# Antibody Fv variants against the UPF0235 protein EPO44_18040

A proline sits at the end of a short loop between two helices of the bacterial UPF0235 protein EPO44_18040. That loop, a neighbouring hydrophobic patch and several charged side chains form the site addressed by this antibody Fv. All structures and binding effects here are computed, and none is measured.

Target: MAFKIWITVKPQAKREEVKKTAEGEYAASVHAPAREGKANEALVELLADHFSVPKSSVKIIRGQTGRKKLVEIT

Starting Fv: VH: QVQLVQSGAEVKKPGASVKVSCKAFGYTFLQYAIHWVRQAPGQGLEWVGWIIIDLGLANYAQKFQGRVTMTRDTSISTAYMELSRLRSDDTAVYYCARLSNSRSSRETGSYWGQGTMVTVSS VL: DIQMTQSPSSVSASVGDRVTIACRASQSISKDLNWYQQRPGKAPQLLIYAANKLESGVPSRFSGSGSGTDFTLTINSLQPEDFATYYCQQNYKLPYTFGGGTKLEIK

Co-folded model of the target and the binder:
Amino acid sequence: MAFKIWITVKPQAKREEVKKTAEGEYAASVHAPAREGKANEALVELLADHFSVPKSSVKIIRGQTGRKKLVEIT
Amino acid sequence: QVQLVQSGAEVKKPGASVKVSCKAFGYTFLQYAIHWVRQAPGQGLEWVGWIIIDLGLANYAQKFQGRVTMTRDTSISTAYMELSRLRSDDTAVYYCARLSNSRSSRETGSYWGQGTMVTVSS
Amino acid sequence: DIQMTQSPSSVSASVGDRVTIACRASQSISKDLNWYQQRPGKAPQLLIYAANKLESGVPSRFSGSGSGTDFTLTINSLQPEDFATYYCQQNYKLPYTFGGGTKLEIK
Repeated sequence: MAFKIWITVKPQAKREEVKKTAEGEYAASVHAPAREGKANEALVELLADHFSVPKSSVKIIRGQTGRKKLVEIT
Repeated sequence: QVQLVQSGAEVKKPGASVKVSCKAFGYTFLQYAIHWVRQAPGQGLEWVGWIIIDLGLANYAQKFQGRVTMTRDTSISTAYMELSRLRSDDTAVYYCARLSNSRSSRETGSYWGQGTMVTVSS
Repeated sequence: DIQMTQSPSSVSASVGDRVTIACRASQSISKDLNWYQQRPGKAPQLLIYAANKLESGVPSRFSGSGSGTDFTLTINSLQPEDFATYYCQQNYKLPYTFGGGTKLEIK
């Protein structure tokens, strides 16, 4: 079973954190620039830590190149 | 200071349902998943499923799919596991637990409830 | 699912002995492996996380090693309170799975 949430990414942040902004919506601050690969990998790790799930349970399924991403948690 | 306190032992007949509660203390309930793990007498540990409290999202091991439901009530910091159509081989101690992400810089440890014995007998 | 195989299923040892317990995963789990101790009638307690990191409050005679598929828990200089059952558990992906357990008994 999978659940989908919207993430707004704040790149180049001073602190890494996740904050719930509405039901099913979160803001995620990462140190990394919004470059593909690095920021996405950092985001997956941050979300897995936030929800206390393994990294393999977290997948970006839409918005890989944008600041607003659809993330699936299984 | 983290503590998970479970409801008391249950004796059930085959075909019935059981609902075990798990009340959380000493941490922000919404921030962590709750796992359910069972142990039949003299046997090893078996993962039943988990629920992400913030999302209300639950996933179950395949063998329990269709018979187990995991829910929570955030107003009283309590998670629930309900197992239906009970069989004698469902006799076990049922634990709720926070199972940490062991690679996290936010070390959370591992915290287990005291266990709830569910006995299914004719 | 990732299957976890523990060996031996039981071991008999004396206080002061060095004991090793093996755990093998059916596929690579990196270092995402925990070790638990369970005393009779009690809930499991975490000893080792991330394969080789000691949980707070756990005596240094416990150590873990391994990565990928092969893992070991070592207890140096066995103490009376160490006679218990030990479980490995992968947290690499859901469903989480446990090894079958190793019962450590006093000789």

Binder residues carry the prefix H: (heavy chain) or L: (light chain), and residues without a prefix belong to the target. Numbering runs sequentially along each chain and follows no antibody scheme.

In the starting model, L:Leu94 and L:Tyr96 of CDR-L3 rest against Pro54. CDR-H2 covers Phe3, Phe51, Val53 and Ile73 with H:Trp50, H:Ile52, H:Leu55 and H:Leu57, while H:Asp54 forms a salt bridge with Lys20 and a hydrogen bond to Tyr26. CDR-H3 reaches Asp49 through H:Ser104 and H:Arg106. Each mutant is built on, and compared with, the best design so far, called the baseline.

Mutant 1. Grafting H:R106K onto the baseline leaves its predicted grip on the target about the same. In CDR-H3, the arginine makes a salt bridge with Asp49 and a hydrogen bond to its backbone. Lysine bonds instead to Ser52 and the backbone of His50, and H:Asn101 settles against Ser52. One set of polar contacts seems to compensate for the other. H:Arg106 stays.

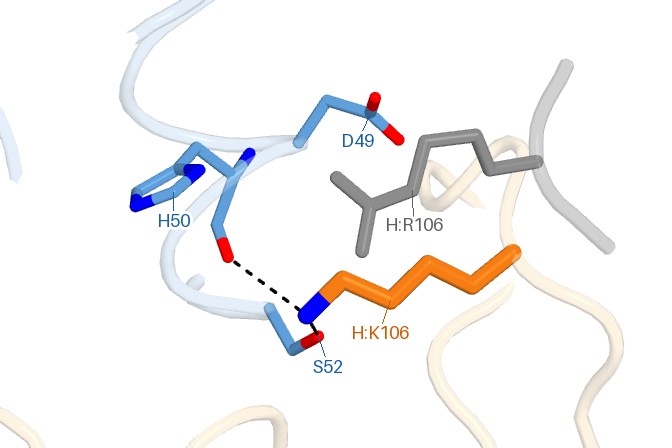
H:R106K beside Asp49, His50 and Ser52, with the old side chain in gray, the new one in orange and target residues in blue. Each close-up shows one of several predicted models, with close polar atoms joined by dashes; a bond that most other predictions lack is treated as absent in the text.

Mutant 2. The predicted effect of H:A33W on binding is unfavorable. This CDR-H1 alanine only grazes Phe51 and Ser52, and with tryptophan there the complex has no reliable modelled arrangement. A faint contact need not mean spare room: the space probably fits a methyl group but not an indole ring. The mutation is dropped.

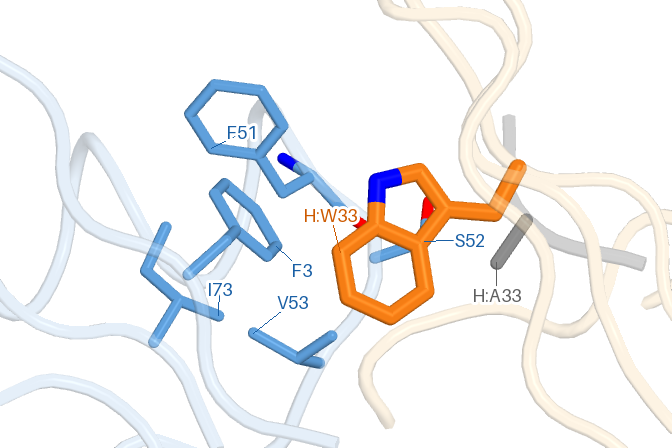
H:A33W with target residues Phe3, Phe51, Ser52, Val53 and Ile73.

Mutant 3. If H:A58I were made, binding would probably be little affected. Although its CDR-H2 neighbour H:Leu57 lies on the hydrophobic patch, neither alanine nor isoleucine at this position keeps a contact with the target. The added hydrocarbon apparently has nothing to bury itself against, and the baseline is unchanged.

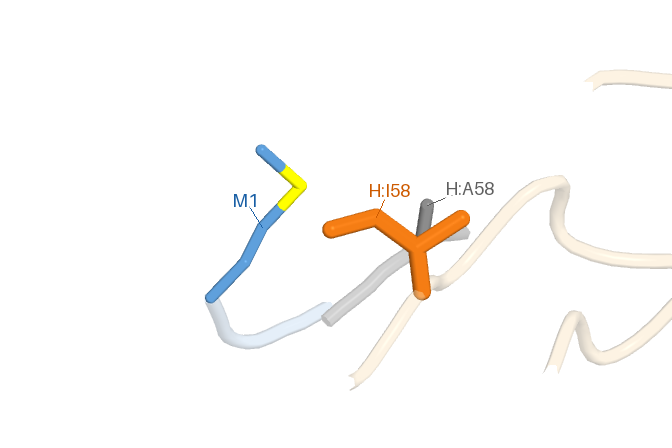
H:A58I with target residue Met1.

Mutant 4. Against the target, H:S102K + L:N91W + L:L94Y is predicted to perform better than the baseline. In CDR-H3, H:Lys102 bonds to the backbone of Asp49, where serine has no lasting contact. In CDR-L3, L:Tyr94 keeps the leucine's packing against Pro54 and adds a hydrogen bond to the backbone of the terminal Thr74, while L:Trp91 only brushes Pro54, as asparagine does. Elsewhere, H:Arg103 comes to lie against Lys55, and L:Tyr96 bonds to the Ser52 backbone. The added hydrogen bonds may explain the gain, but no single mutation can be credited. All three are carried forward.

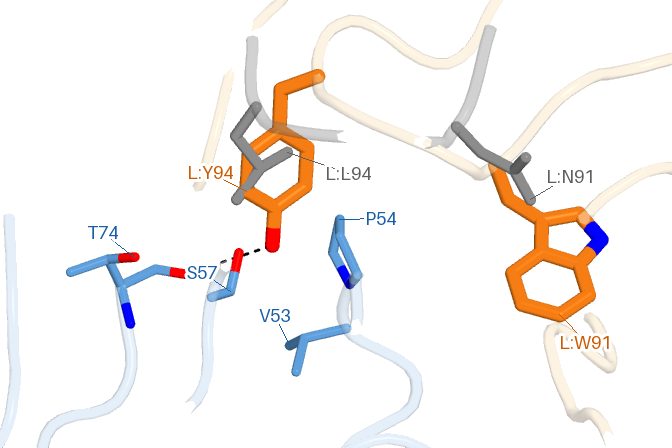
L:L94Y and L:N91W with target residues Val53, Pro54, Ser57 and Thr74.

Mutant 5. With L:W91D, affinity for the target will probably decrease. Both side chains only skim Pro54, so the direct contacts do not explain the loss. Farther away, packing is lost between H:Asp54 and Lys20 and between H:Leu55 and Ile73, as is the hydrogen bond from H:Ser104 to Asp49. In exchange, H:Asn59 bonds to the Thr74 backbone and H:Arg103 leans on Asp49. Replacing a large ring with a small charged group may shift how the loops sit. The baseline keeps L:Trp91.

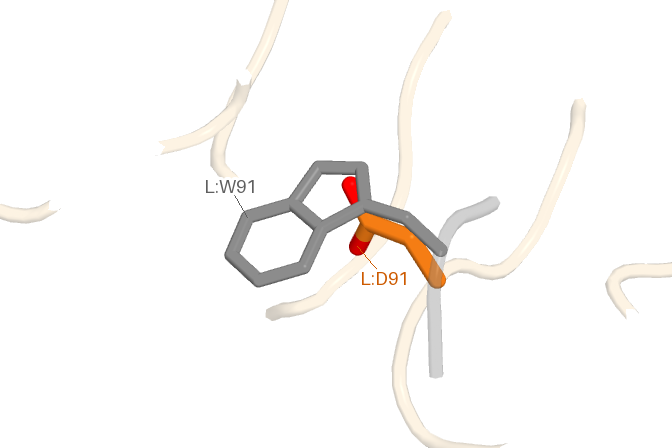
L:W91D, with no target residue near enough to be drawn.

Mutant 6. Carrying L:Y94N, the Fv is probably a stronger binder than the baseline. Asparagine still lies against Pro54 but trades the tyrosine's bond to the Thr74 backbone for one to Ser57, in the helix just past the proline. H:Trp50 now meets Thr74 and H:Asn101 meets Ser52, although H:Leu55 leaves Ile73, and H:Lys102 and H:Ser104 lose their bonds to Asp49. The short amide seems well matched to the serine hydroxyl, and may leave room for Thr74 to approach the heavy chain. This mutant becomes the baseline.

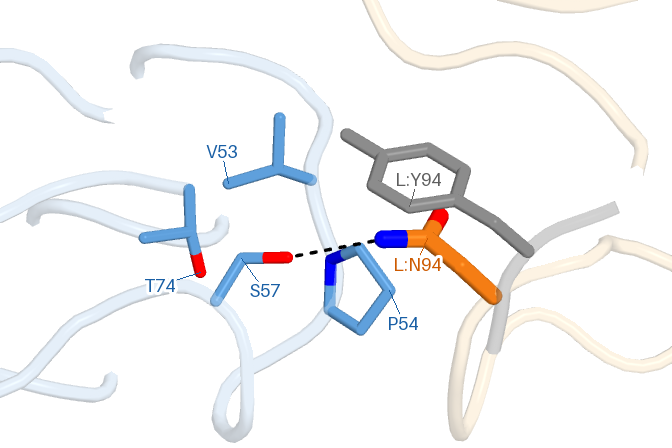
L:Y94N with target residues Val53, Pro54, Ser57 and Thr74.

Mutant 7. Grafting H:D54P + H:N101D + H:K102R onto the baseline greatly loosens its predicted grip, and no dependable bound structure emerges. Proline cannot reproduce the salt bridge from H:Asp54 to Lys20 or its hydrogen bond to Tyr26. H:Asn101 lies against Ser52 and bonds to its backbone, whereas aspartate lacks the amide donor and would bring negative charge near Asp49. H:Lys102 has only a glancing contact with Asp49 to lose. The first two changes are plausible causes, but this mutant cannot separate them. None of the three is kept.

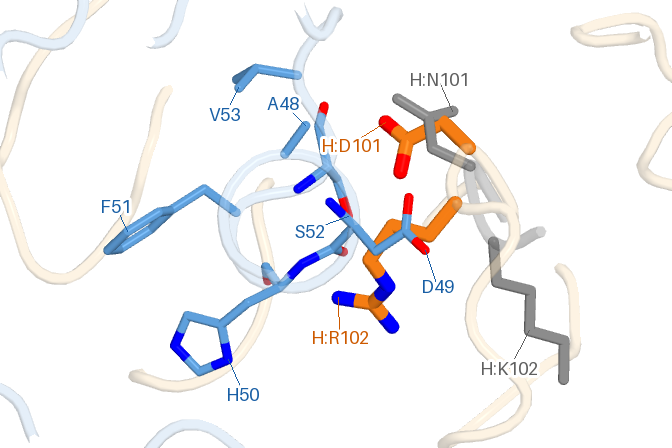
H:K102R and H:N101D laid onto the baseline's pose, with target residues Ala48, Asp49, His50, Phe51, Ser52 and Val53.

Mutant 8. The computed effect of H:L55Q on binding is strongly unfavorable. The CDR-H2 leucine nestles against both Phe3, on a strand, and Phe51, at the end of a helix. Glutamine keeps Phe3 but loses Phe51, and new packing of H:Ile52 against Phe3 does not make up for it. A polar amide probably pays to shed its water beside these rings while filling the space less well. H:Leu55 stays.

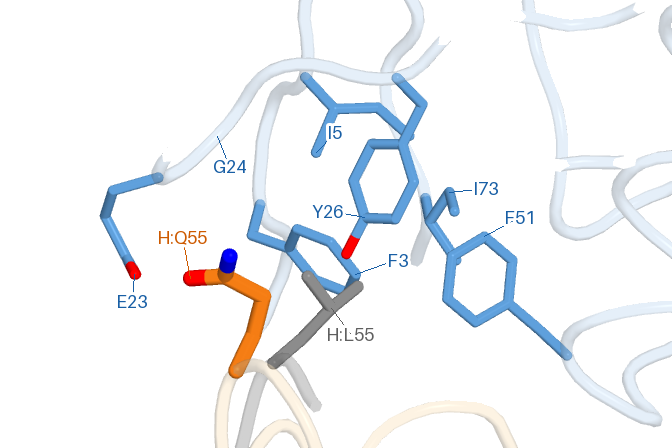
H:L55Q with target residues including Phe3, Ile5, Tyr26, Phe51 and Ile73.

Mutant 9. If L:Y92H were made, binding would probably remain much as it is. This CDR-L3 tyrosine lies at the fringe of the interface, grazing Pro54, Lys55 and Ser56, and histidine still grazes Pro54 and Ser56. H:Arg103 gains a salt bridge with Glu45 while L:Tyr96 loses its bond to the Ser52 backbone. Either ring appears acceptable at so peripheral a position, and the tyrosine is retained.

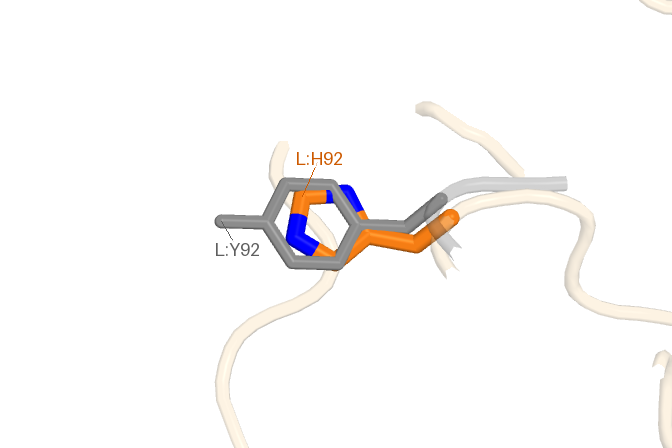
L:Y92H, with no target residue close enough to appear.

Mutant 10. Against the target, H:K102R is predicted to perform on par with the baseline. Lysine and arginine both make only light contact with Asp49, and the neighbouring H:Arg103 loses its packing against Glu45 without evident cost. This suggests that the large loss in mutant 7 involves one or both of its other mutations. H:Lys102 remains.

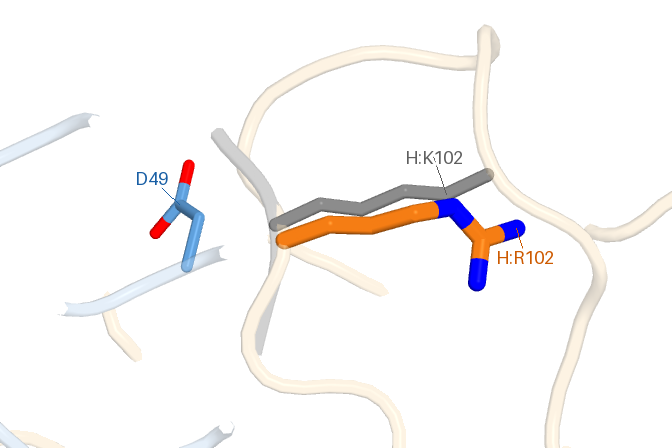
H:K102R with target residue Asp49.

Mutant 11. With H:A33W, now made on the current baseline, affinity will probably fall sharply. Alanine again just reaches Phe51 and Ser52, and tryptophan again leaves the Fv without a trustworthy placement on the target. The changes to CDR-H3 and CDR-L3 since mutant 2 seem to have opened no room for a bulky ring. H:Ala33 is kept.

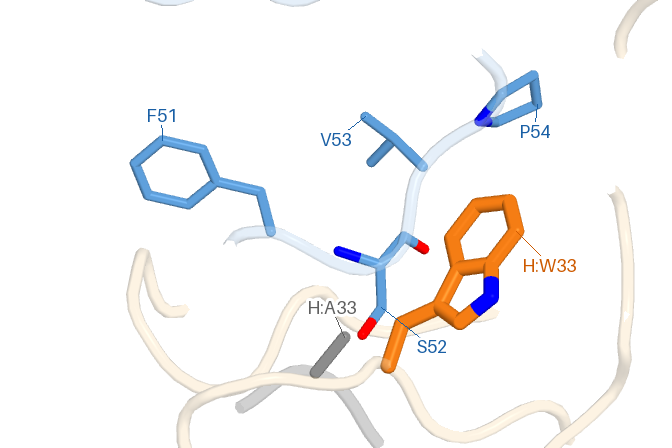
H:A33W with target residues Phe51, Ser52, Val53 and Pro54.

Mutant 12. Carrying H:N101R + L:K93A + L:N94D, the Fv is probably a far weaker binder than the baseline. The modelled complex is too uncertain to show new contacts. In the baseline, H:Asn101 holds Ser52, L:Asn94 holds Pro54 and Ser57, and L:Lys93 merely brushes Pro54 and Ser56. Arginine may be too long for the spot beside Ser52, and the light-chain mutations make CDR-L3 more negative, but the blame cannot be assigned to any one change. The set is discarded.

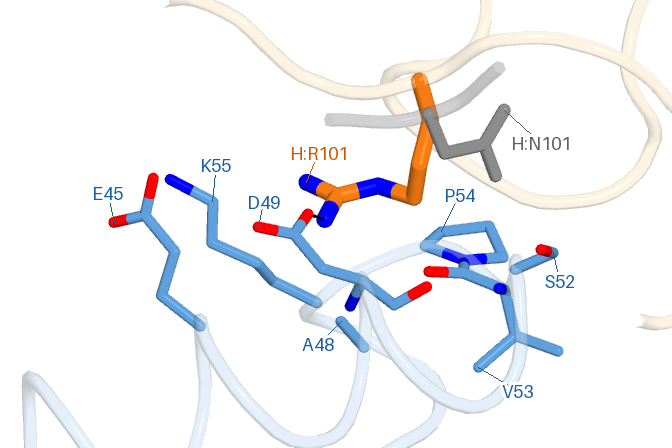
H:N101R with target residues including Glu45, Ala48, Asp49, Ser52 and Lys55.

Mutant 13. Grafting H:K102R + H:R106G + L:N94L onto the baseline loosens its modelled grip by a wide margin. L:Leu94 still covers Pro54 but cannot bond to Ser57, and H:Trp50 parts from Thr74. H:Arg106, which in this baseline only skims Glu16 and Leu46, gives way to a glycine that keeps no contact and may make CDR-H3 more flexible. H:Arg102 grazes Asp49 as lysine does. Since H:K102R alone is about neutral, the other two mutations are the likelier causes, in unknown proportion. The baseline stands.

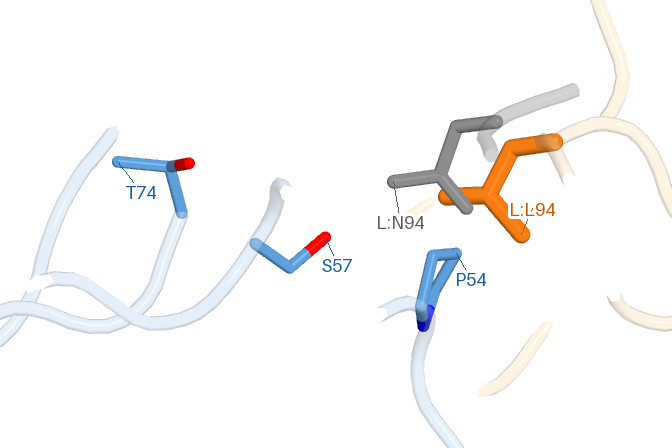
L:N94L with target residues Pro54, Ser57 and Thr74.

Mutant 14. The predicted effect of H:S100D on binding is favorable. Serine at this CDR-H3 position has no stable contact with the target, and aspartate only just reaches Ser52. H:Arg103 gains a salt bridge with Glu45, while H:Leu57 loses its packing against Thr74. The same salt bridge appears in mutant 9 without a net benefit, so the contacts explain little. One possibility is that the carboxylate helps organize a loop rich in positive side chains. H:Asp100 joins the baseline.

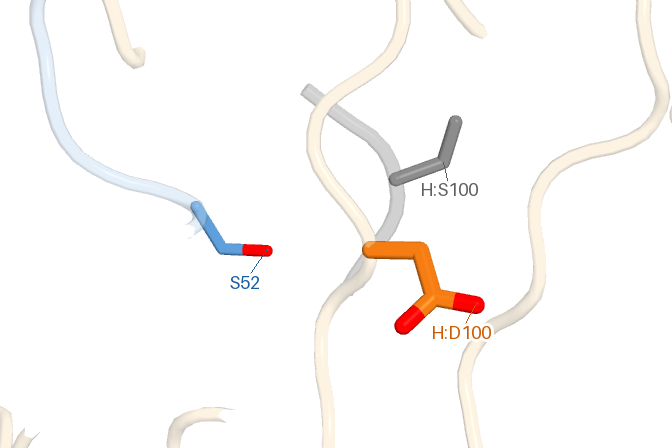
H:S100D with target residue Ser52.

Mutant 15. If L:W91Y were made, binding would probably be improved. Tyrosine, like tryptophan, hardly meets Pro54, and the contact changes lie in CDR-H3. H:Asn101 gains a hydrogen bond to Asp49 and, through its own backbone, one to Ser52. H:Arg103 leaves Glu45 and Lys55 and forms a salt bridge with Glu16. Taken with the loss on aspartate, this suggests that an aromatic ring here supports CDR-H3, with the smaller ring allowing a better fit. The mutation is kept.

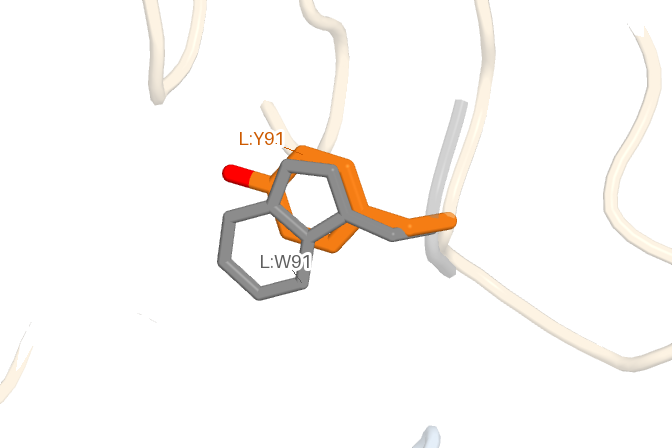
L:W91Y, with no target residue near enough to be shown.

The best design overall is mutant 15, which differs from the start by H:S100D + H:S102K + L:N91Y + L:L94N. It is predicted to bind far better than the starting Fv, and its interface is modelled with confidence.

Final Fv: VH: QVQLVQSGAEVKKPGASVKVSCKAFGYTFLQYAIHWVRQAPGQGLEWVGWIIIDLGLANYAQKFQGRVTMTRDTSISTAYMELSRLRSDDTAVYYCARLDNKRSSRETGSYWGQGTMVTVSS VL: DIQMTQSPSSVSASVGDRVTIACRASQSISKDLNWYQQRPGKAPQLLIYAANKLESGVPSRFSGSGSGTDFTLTINSLQPEDFATYYCQQYYKNPYTFGGGTKLEIK

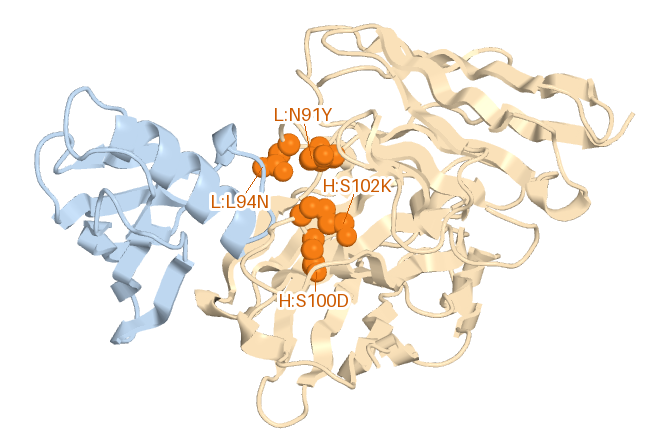
The whole final complex, with the target in pale blue, the binder in pale orange and the side chains that differ from the start as orange spheres.

Against this target, the predictions favor a hydrophobic CDR-H2 face, with H:Trp50, H:Ile52, H:Leu55 and H:Leu57 covering Phe3, Phe51, Val53 and Ile73. The evidence is clearest for H:Leu55, which spans both phenylalanines. At the edge of the patch, the acidic H:Asp54 pairs with Lys20 and Tyr26, though it is never changed alone.

Around Asp49 and Ser52, the models favor hydrogen-bond donors and positive charge from CDR-H3. In the final complex, H:Asn101 bonds to Asp49, Ser52 and the backbones of Ala48 and Val53. H:Arg103 bridges to Glu16 and Asp49, and H:Arg106 bonds to Ser52 and the backbones of Asp49 and His50. At Pro54, the favored partners are L:Tyr96 and a short, neutral amide, L:Asn94, that also reaches Ser57. H:Asp100 and L:Tyr91 each improve predicted binding with little direct contact, probably by shaping the loops.

The predictions argue against a bulky ring in place of H:Ala33, a polar amide in place of H:Leu55 and an acid in place of L:Tyr91. Combinations that replace H:Asn101 or L:Asn94 also fare badly. Exchanges between lysine and arginine in CDR-H3, and the substitutions tried at the peripheral H:Ala58 and L:Tyr92, are expected to change little.